Researcher: How can a small protein grip a site where greasy helix faces, charged side chains and an exposed stretch of backbone lie side by side? The target is prefoldin subunit alpha from Caldivirga, and the binder is a 75-residue minibinder.

Target: MSEGRRVVITQDQLEELTERYNELVNLVNTLSQNLTVLNMTINELNNAKAVLEQLSKGVVSDSYVTIGAGVYVKAEAKDTSKVLVDIGEDYVAEMPIPQAIELINSRLNELNAARERLEQELAQAIRSSSEVRDLLTVIYSSLARPQGGAVGPKAGP

Starting binder: MSEFEVAEIFKMREFAREKFASNELDEIEVDLDEDLTPSEREAIRGGAELLLETGSENLRELAEAFLEFLEEEEE

The two are predicted to dock like this:
């Protein structure tokens, strides 16, 4: 006969809380996927930068270039004084290698800042997901006990 | 890992739906008597505070009920 030590929850509230958990799990998955893509882009820029630095310092006699599907061909760059760089909005600019490296560094700075924000958002989403899950676990554990979790039929709001 | 936890939550969701339906209930009592562990109290507080910030009005009402209960127990 304990009294006054219980919280009443409606079916609608429990369903909404469970859906909130599902939404947070989906957010975590989405942010994690976005972070993976962002890291791949950063790696591609670092690789391009490394190649440009090698070209600016001298001749690279043997390079392998992918032609897709995991196939590589041996190639040599003939003219390394300038490169074409995609500068956005479907425009490509020809520029000296030092200038291209500076553009890549500027992009890397922007992407690293975006990665930090994304990591913070992901951490928050994970924390929020865990908090809702832990609350749901307490509620559902009460429902699973033989003597707890039930109130007689009630109508209305 | 996360998928296993999600599957367990939705399994409990189905259990709750069946309990509401078979007993013709539209409300349940969450027994939060004086035997809550510190971990359970922290879980309730954290979840409720999150719902106050980001939840629907329906969920904020639930969050307020949990926080009021915790306040009466601790103070």
């Amino acid at each position: 006969m304990s009294e006054g030590r219980r919280v009443v929850i409606t079916q609608d509230q429990l369903e909404e809380l469970t859906e909130r958990y599902n939404e947070l799990v989906n957010l975590v998955n989405t942010l994690s996927q976005n972070l993976t893509v962002l890291n791949m882009t950063i790696n591609e820029l670092n690789n391009a930068k490394a190649v440009l630095e090698q070209l600016s310092k001298g001749v690279v006699s043997d390079s392998y270039v992918t032609i897709g599907a995991g196939v590589y061909v041996k190639a040599e760059a003939k003219d390394t004084s300038k490169v074409l760089v995609d500068i956005g909005e479907d425009y490509v600019a020809e520029m000296p290698i030092p200038q291209a490296i500076e553009l890549i560094n500027s992009r890397l700075n922007e992407l690293n800042a975006a990665r930090e924000r994304l990591e913070q958002e992901l951490a928050q989403a994970i924390r929020s997901s865990s908090e809702v899950r832990d609350l749901l676990t307490v509620i559902y554990s009460s429902l699973a006990r033989p003597q707890g979790g039930a109130v007689g039929p009630k109508a209305g709001p | 890992m996360s998928e296993f936890e999600v599957a367990e939550i939705f399994k409990m969701r189905e259990f709750a739906r069946e309990k509401f339906a078979s007993n013709e209930l539209d409300e349940i009592e969450v027994d939060l008597d004086e035997d809550l562990t510190p971990s359970e109290r922290e879980a309730i507080r954290g979840g409720a505070e999150l719902l106050l910030e980001t939840g629907s009005e329906n969920l904020r009402e639930l969050a307020e009920a949990f926080l009021e209960f915790l306040e009466e127990e601790e103070e």

Modeller: Each surface needs its own chemistry. All structures and outcomes here are computed, and none is measured. Mutations are in the binder, and target residues are identified as such. The starting binder is our working design.

Researcher: Take p.Asp33Pro with p.Gly46Asn. Loop residue Asp33 grazes target Arg5, and Gly46 in helix 2 grazes target Glu131. Which way does binding move?

Modeller: Neither way, by prediction. Asn46 rests against target Glu131, while Pro33 stays at the margin of the interface.

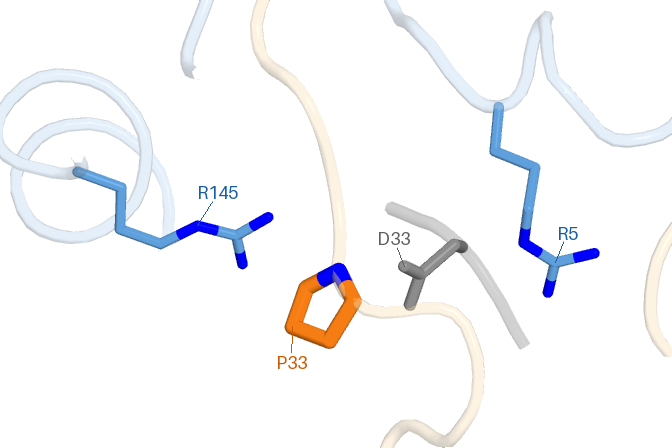
The p.Asp33Pro site near target Arg5 and Arg145, with the old side chain gray, the new one orange and target residues blue. These views use one predicted model apiece and draw its polar contacts as dashes; the description keeps to bonds found in a majority of the models.

Researcher: In helix 1, Phe10 contacts target Asn22, while Lys19 leans on target Leu143 and hydrogen-bonds to its backbone. Is p.Phe10Trp with p.Lys19Arg neutral?

Modeller: Yes, it is predicted to be. Trp10 only brushes its partner, and Arg19 loses the packing but keeps the hydrogen bond, which either basic side chain can donate.

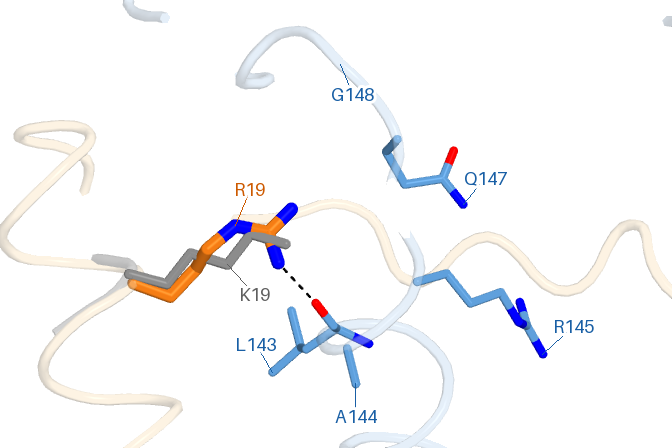
The p.Lys19Arg site beside target Leu143, Ala144 and Arg145.

Researcher: Leu50 in helix 2 meets target Ser128, and Ala65 in helix 3 skims target Val7. Would p.Leu50Gln with p.Ala65Gly raise or lower binding?

Modeller: It is expected to stay level. Gln50 keeps its contact and hydrogen-bonds to target Arg20, suggesting room for a polar group. Gly65 remains peripheral.

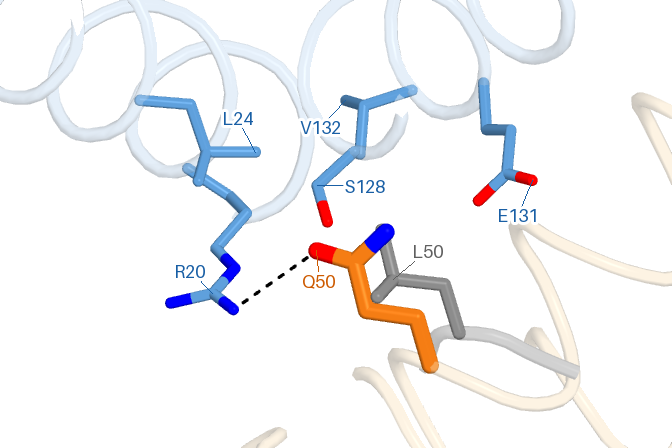
The p.Leu50Gln site with target Arg20 and Ser128.

Researcher: Glu5 in helix 1 forms a salt bridge with target Arg133. Strand residue Ile28 pairs its backbone with target Ile9 and contacts target Ile9, Leu143 and Gly149. How do p.Glu5Asp and p.Ile28Arg affect the favourability of binding?

Modeller: It is computed to be essentially unaffected. The shorter Asp5 loses the bridge. Arg28 keeps the backbone pairing and still lies against target Leu143, which may explain the tolerance.

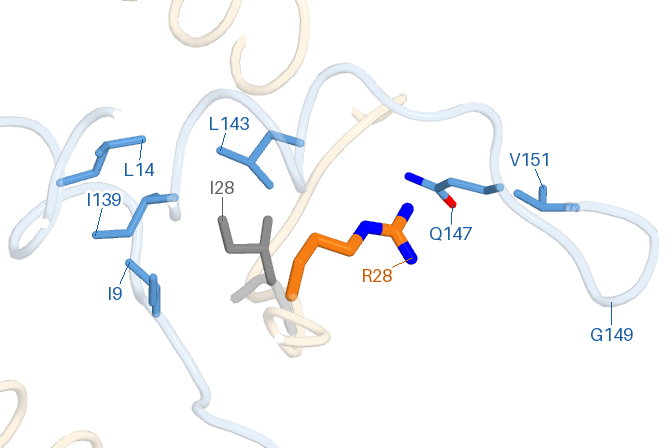
The p.Ile28Arg site among target Ile9, Leu143 and Gly149.

Researcher: Strand residue Val30 pairs with target Val7 and touches target Ile139. Leu59 in helix 3 sits against target Glu16 and Leu17. What direction does binding take with p.Val30Gln and p.Leu59Arg?

Modeller: Steeply downward, in the prediction. Gln30 keeps the pairing but loses the hydrophobic contact. Arg59 hydrogen-bonds to the backbone of target Glu16, but leaves target Leu17 and approaches the like charge of target Arg20. Either polar replacement could be responsible.

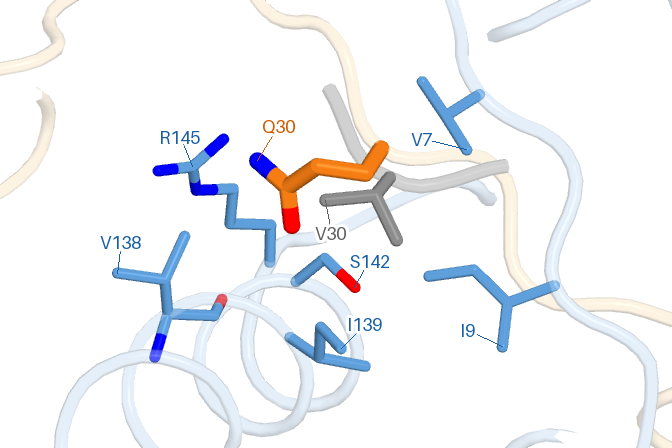
The p.Val30Gln site with target Val7, Ile9 and Ile139.

Researcher: Return to Glu5, bridging to target Arg133, and Lys19, on target Leu143. Is p.Glu5Tyr with p.Lys19Arg neutral?

Modeller: Yes, as modelled. Tyr5 finds no lasting partner, and Arg19 hydrogen-bonds to the backbone of target Leu143 and Arg145. The Glu5 bridge again looks dispensable.

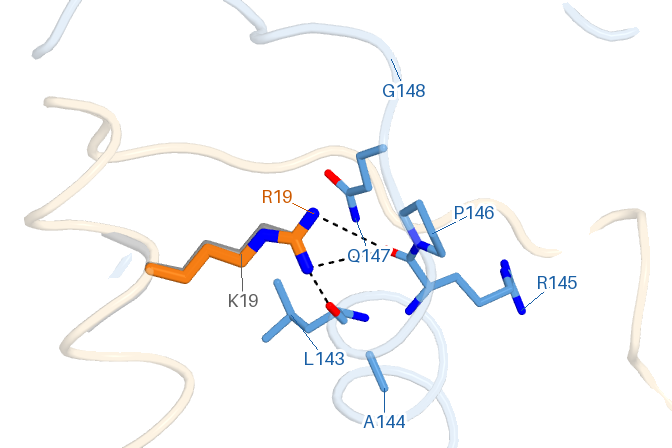
The p.Lys19Arg site near target Leu143 and Arg145.

Researcher: Val6 in helix 1 touches target Val25, and loop residue Glu27 touches target Val8 and Thr10. Would p.Val6Pro with p.Glu27Ser strengthen or weaken binding?

Modeller: Probably neither, by prediction. Pro6 loses its contact and Ser27 keeps only target Thr10. New contacts from binder Ser2 and Phe4 may compensate.

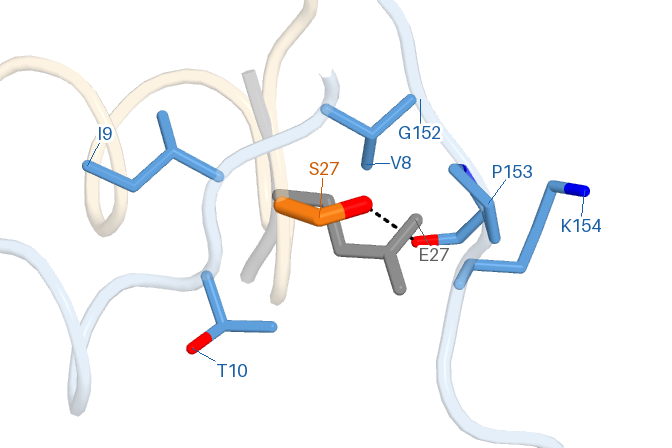
The p.Glu27Ser site beside target Val8 and Thr10.

Researcher: Now p.Glu27Ser, at that same loop position, comes with p.Ile9Val. Binder Ile9 in helix 1 rests on target Tyr21. Does binding become more or less favourable?

Modeller: The computed favourability hardly moves. Val9 still reaches the target's ring, so the smaller hydrophobe apparently suffices. Ser27 makes only glancing contacts.

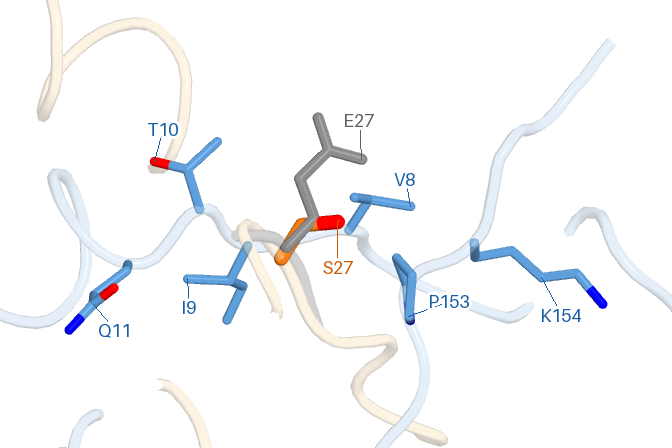
The p.Glu27Ser site near target Val8, Thr10 and Gln11.

Researcher: Phe15 in helix 1 covers target Leu143 and Ala144, and strand residue Glu29 contacts target Val151 and bridges to target Arg6. Which way does binding go with p.Phe15Leu and p.Glu29Asp?

Modeller: No shift is predicted. Leu15 has no persistent contact, so the ring seems expendable. Asp29 loses target Val151 but preserves the salt bridge.

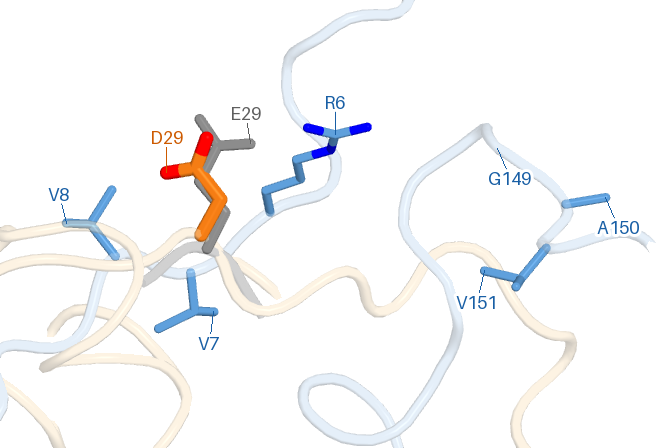
The p.Glu29Asp site with target Arg6 and Val151.

Researcher: In helix 2, Gly46 and Ala48 lightly touch target Glu131 and Leu135, respectively. Is p.Gly46Arg with p.Ala48Ser neutral?

Modeller: No, it is predicted to be beneficial, and this mutant becomes the working design. Arg46 lies against target Glu131 and forms a salt bridge, despite the nearby positive target Arg127. Ser48 remains marginal. Neither mutation appears alone, so these contacts cannot establish the cause.

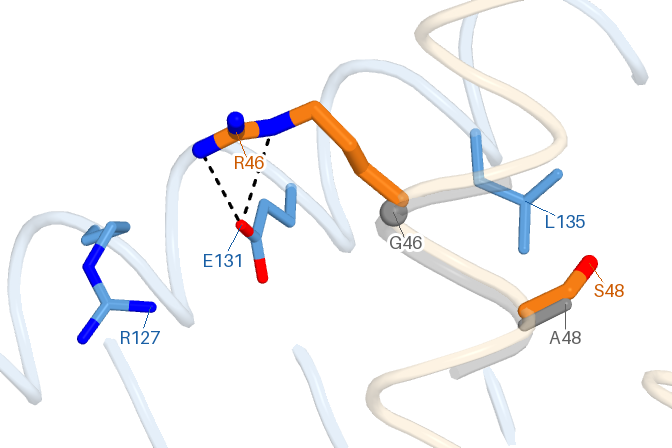
The p.Gly46Arg and p.Ala48Ser sites with target Arg127, Glu131 and Leu135.

Researcher: In this working design, Phe20 in helix 1 contacts target Thr10, Gln11 and Leu14. Phe66 in helix 3 contacts target Val7, Leu135 and Ile139. Would p.Phe20Tyr with p.Phe66Tyr raise or lower binding?

Modeller: It is expected to stay about the same. Both rings keep most or all of their packing. Tyr20 and Tyr66 add hydrogen bonds to the backbone of target Ile9 and Val8, respectively, perhaps only repaying the cost of shedding water.

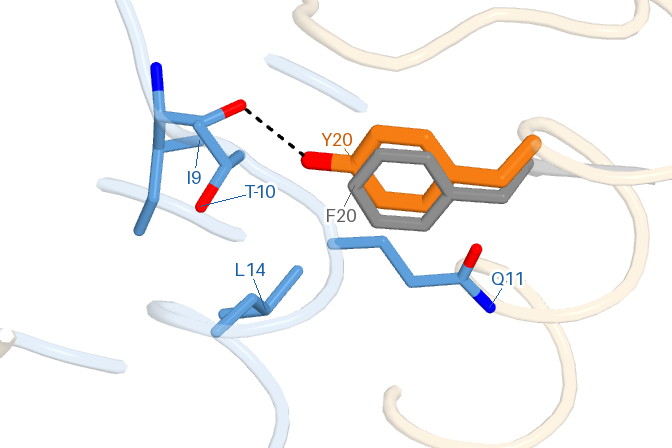
The p.Phe20Tyr site with target Ile9, Thr10, Gln11 and Leu14.

Researcher: Glu5 now lies against target Val25, while Arg46 bridges to target Glu131. How is favourability affected by p.Glu5Phe with p.Arg46Lys?

Modeller: It is unaffected, as computed. Phe5 settles on target Arg133. Lys46 still touches target Glu131 without a salt bridge, so that bridge may matter little.

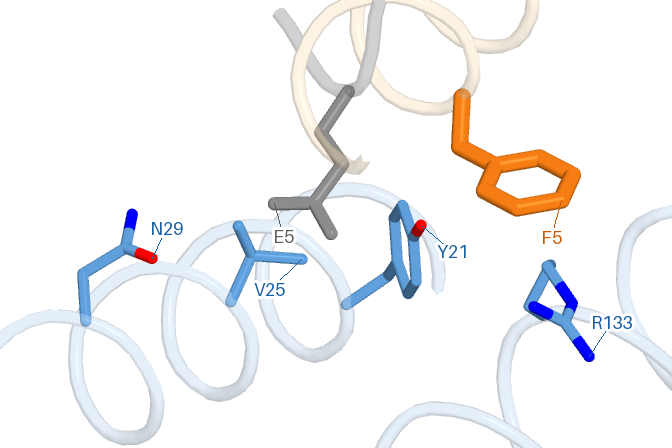
The p.Glu5Phe site near target Val25 and Arg133.

Researcher: Consider p.Phe20Val with p.Arg46Ala, replacing the ring on target Thr10, Gln11 and Leu14 and the charge facing target Glu131. In which direction does binding move?

Modeller: The prediction shows no real movement. Val20 retains only target Gln11, and Ala46 still touches target Glu131. Neither the ring nor the charge appears essential, so the salt bridge is a poor explanation for the earlier gain.

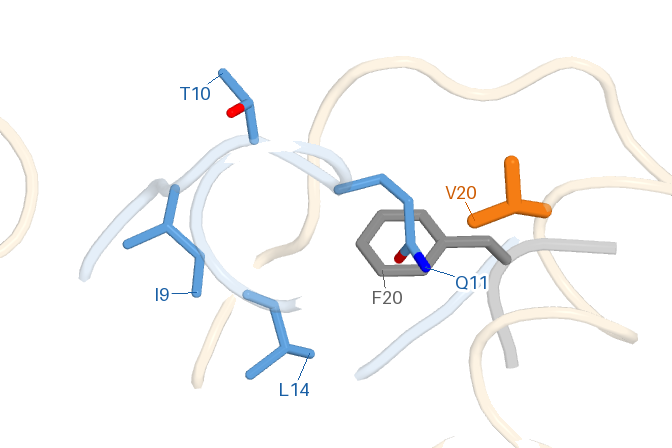
The p.Phe20Val site with target Thr10, Gln11 and Leu14.

Researcher: Leu51 in helix 2 and Leu59 both meet target Leu17, and Leu59 also touches target Glu16. Is p.Leu51Trp with p.Leu59Lys neutral?

Modeller: No, it is predicted to be severely detrimental. The complex has no reliable arrangement, so new contacts cannot be read. Crowding by tryptophan or burial of lysine's charge is plausible. Both mutants with a positive residue at 59 fare badly, though each carries another mutation.

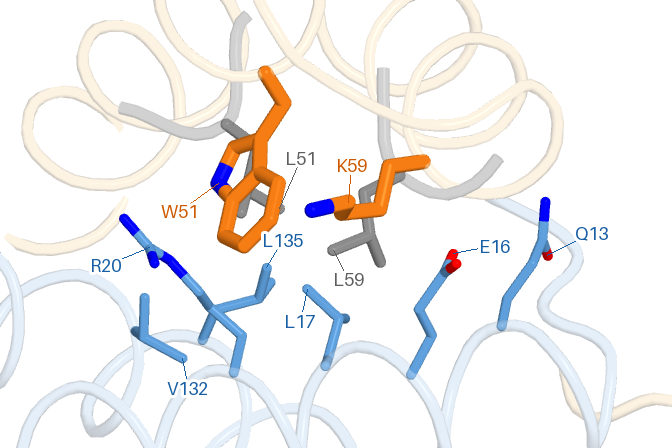
The p.Leu51Trp and p.Leu59Lys sites around target Glu16, Leu17 and Arg20.

Researcher: Arg13 in helix 1 bridges to target Glu15 and Glu19 and touches target Thr18. Gly47 in helix 2 skims target Glu131 and Leu135. Would p.Arg13Tyr with p.Gly47Lys raise or lower binding?

Modeller: Lower it sharply, according to the prediction. Tyr13 lies against target Leu14, Glu15 and Thr18 without either bridge. Lys47 gains a bridge to target Asp134, but the binder shifts position. Lost charge pairing, or bulk where glycine allowed close approach, could be the cause.

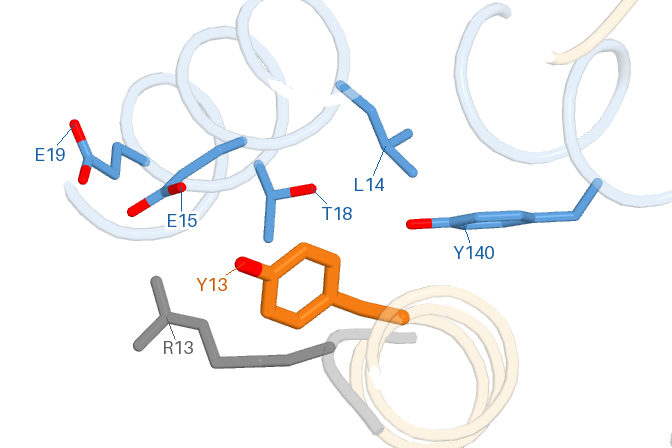
The p.Arg13Tyr site with target Leu14, Glu15, Thr18 and Glu19.

Researcher: Loop residues Asn23 and Asp33 have no stable target partners in the working design. What do p.Asn23His and p.Asp33Ser do to favourability?

Modeller: It is modelled as about unchanged. His23 stays free and Ser33 just brushes target Ser2, Glu3 and Arg5, consistent with both lying outside the core.

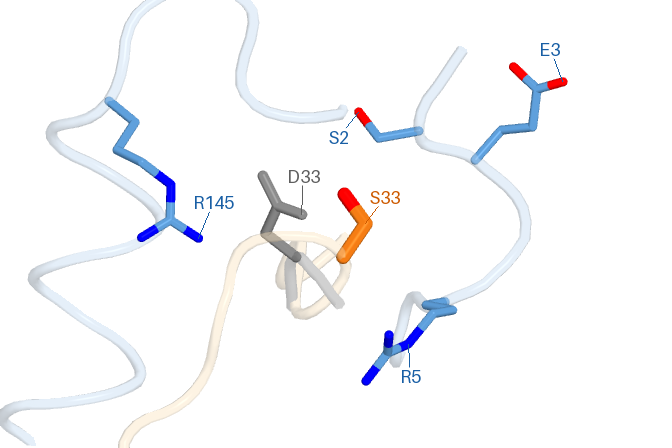
The p.Asp33Ser site near target Ser2, Glu3 and Arg5.

Researcher: Val30 pairs with target Val7 and now touches target Ile9. Phe69 in helix 3 contacts target Arg5 and Val7. Which way does binding go with p.Val30Ile and p.Phe69Ala?

Modeller: Upward, by prediction, so this becomes the working design. Ile30 keeps the pairing and reaches target Ile9, Ile139 and Ser142. Ala69 retains only target Arg5, and the binder repositions. Fuller hydrophobic packing at 30 may help, as might the space freed at 69, but their contributions cannot be separated.

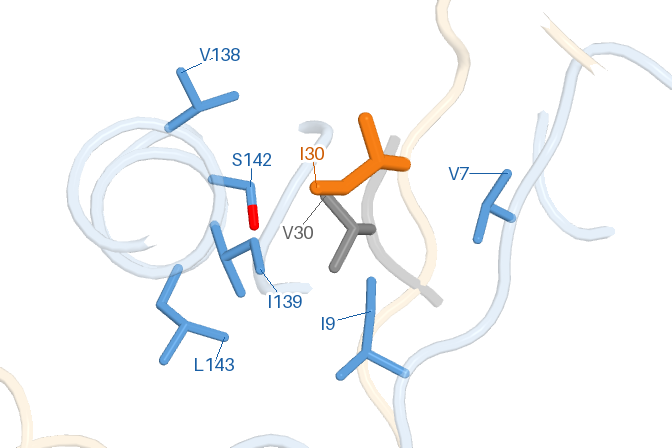
The p.Val30Ile site among target Val7, Ile9, Ile139 and Ser142.

Researcher: Which design comes out best overall?

Modeller: That one, carrying p.Val30Ile, p.Gly46Arg, p.Ala48Ser and p.Phe69Ala. It is predicted to bind better than the start, with a confidently modelled interface.

Final binder: MSEFEVAEIFKMREFAREKFASNELDEIEIDLDEDLTPSEREAIRRGSELLLETGSENLRELAEAFLEALEEEEE

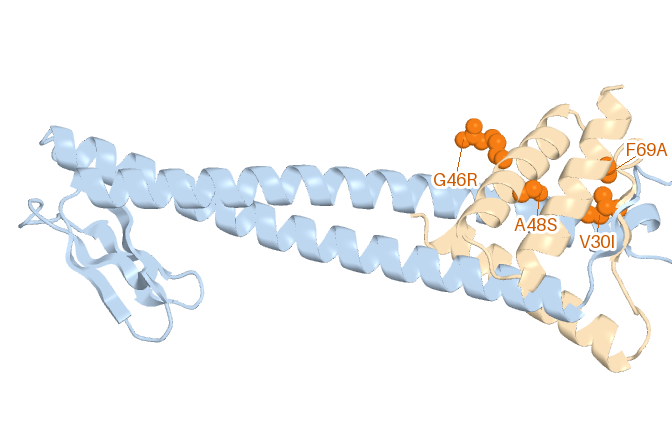
The final complex, with the target pale blue, the binder pale orange and the changed side chains as orange spheres.

Researcher: What does this target want from a binder?

Modeller: The predictions favor a strand whose positions 28 and 30 pair with the backbone of target Ile9 and Val7, with a branched hydrophobe at 30. Binder Ile44 and an aromatic ring at 66 cover the greasy patch around target Leu135, while Leu51 and Leu59 cover target Leu17. Position 69 can be small, at least alongside Ile30. Binder positions 5, 20, 27 and 33 tolerate variety, and 46 needs no charge.

The predictions also favor keeping Arg13 near the target's glutamates and Gly47 small. Avoid a polar residue at 30, a positive charge at 59 and great bulk at 51, remembering that each warning comes from paired mutations. An extra hydrogen bond or salt bridge does not by itself promise better predicted binding.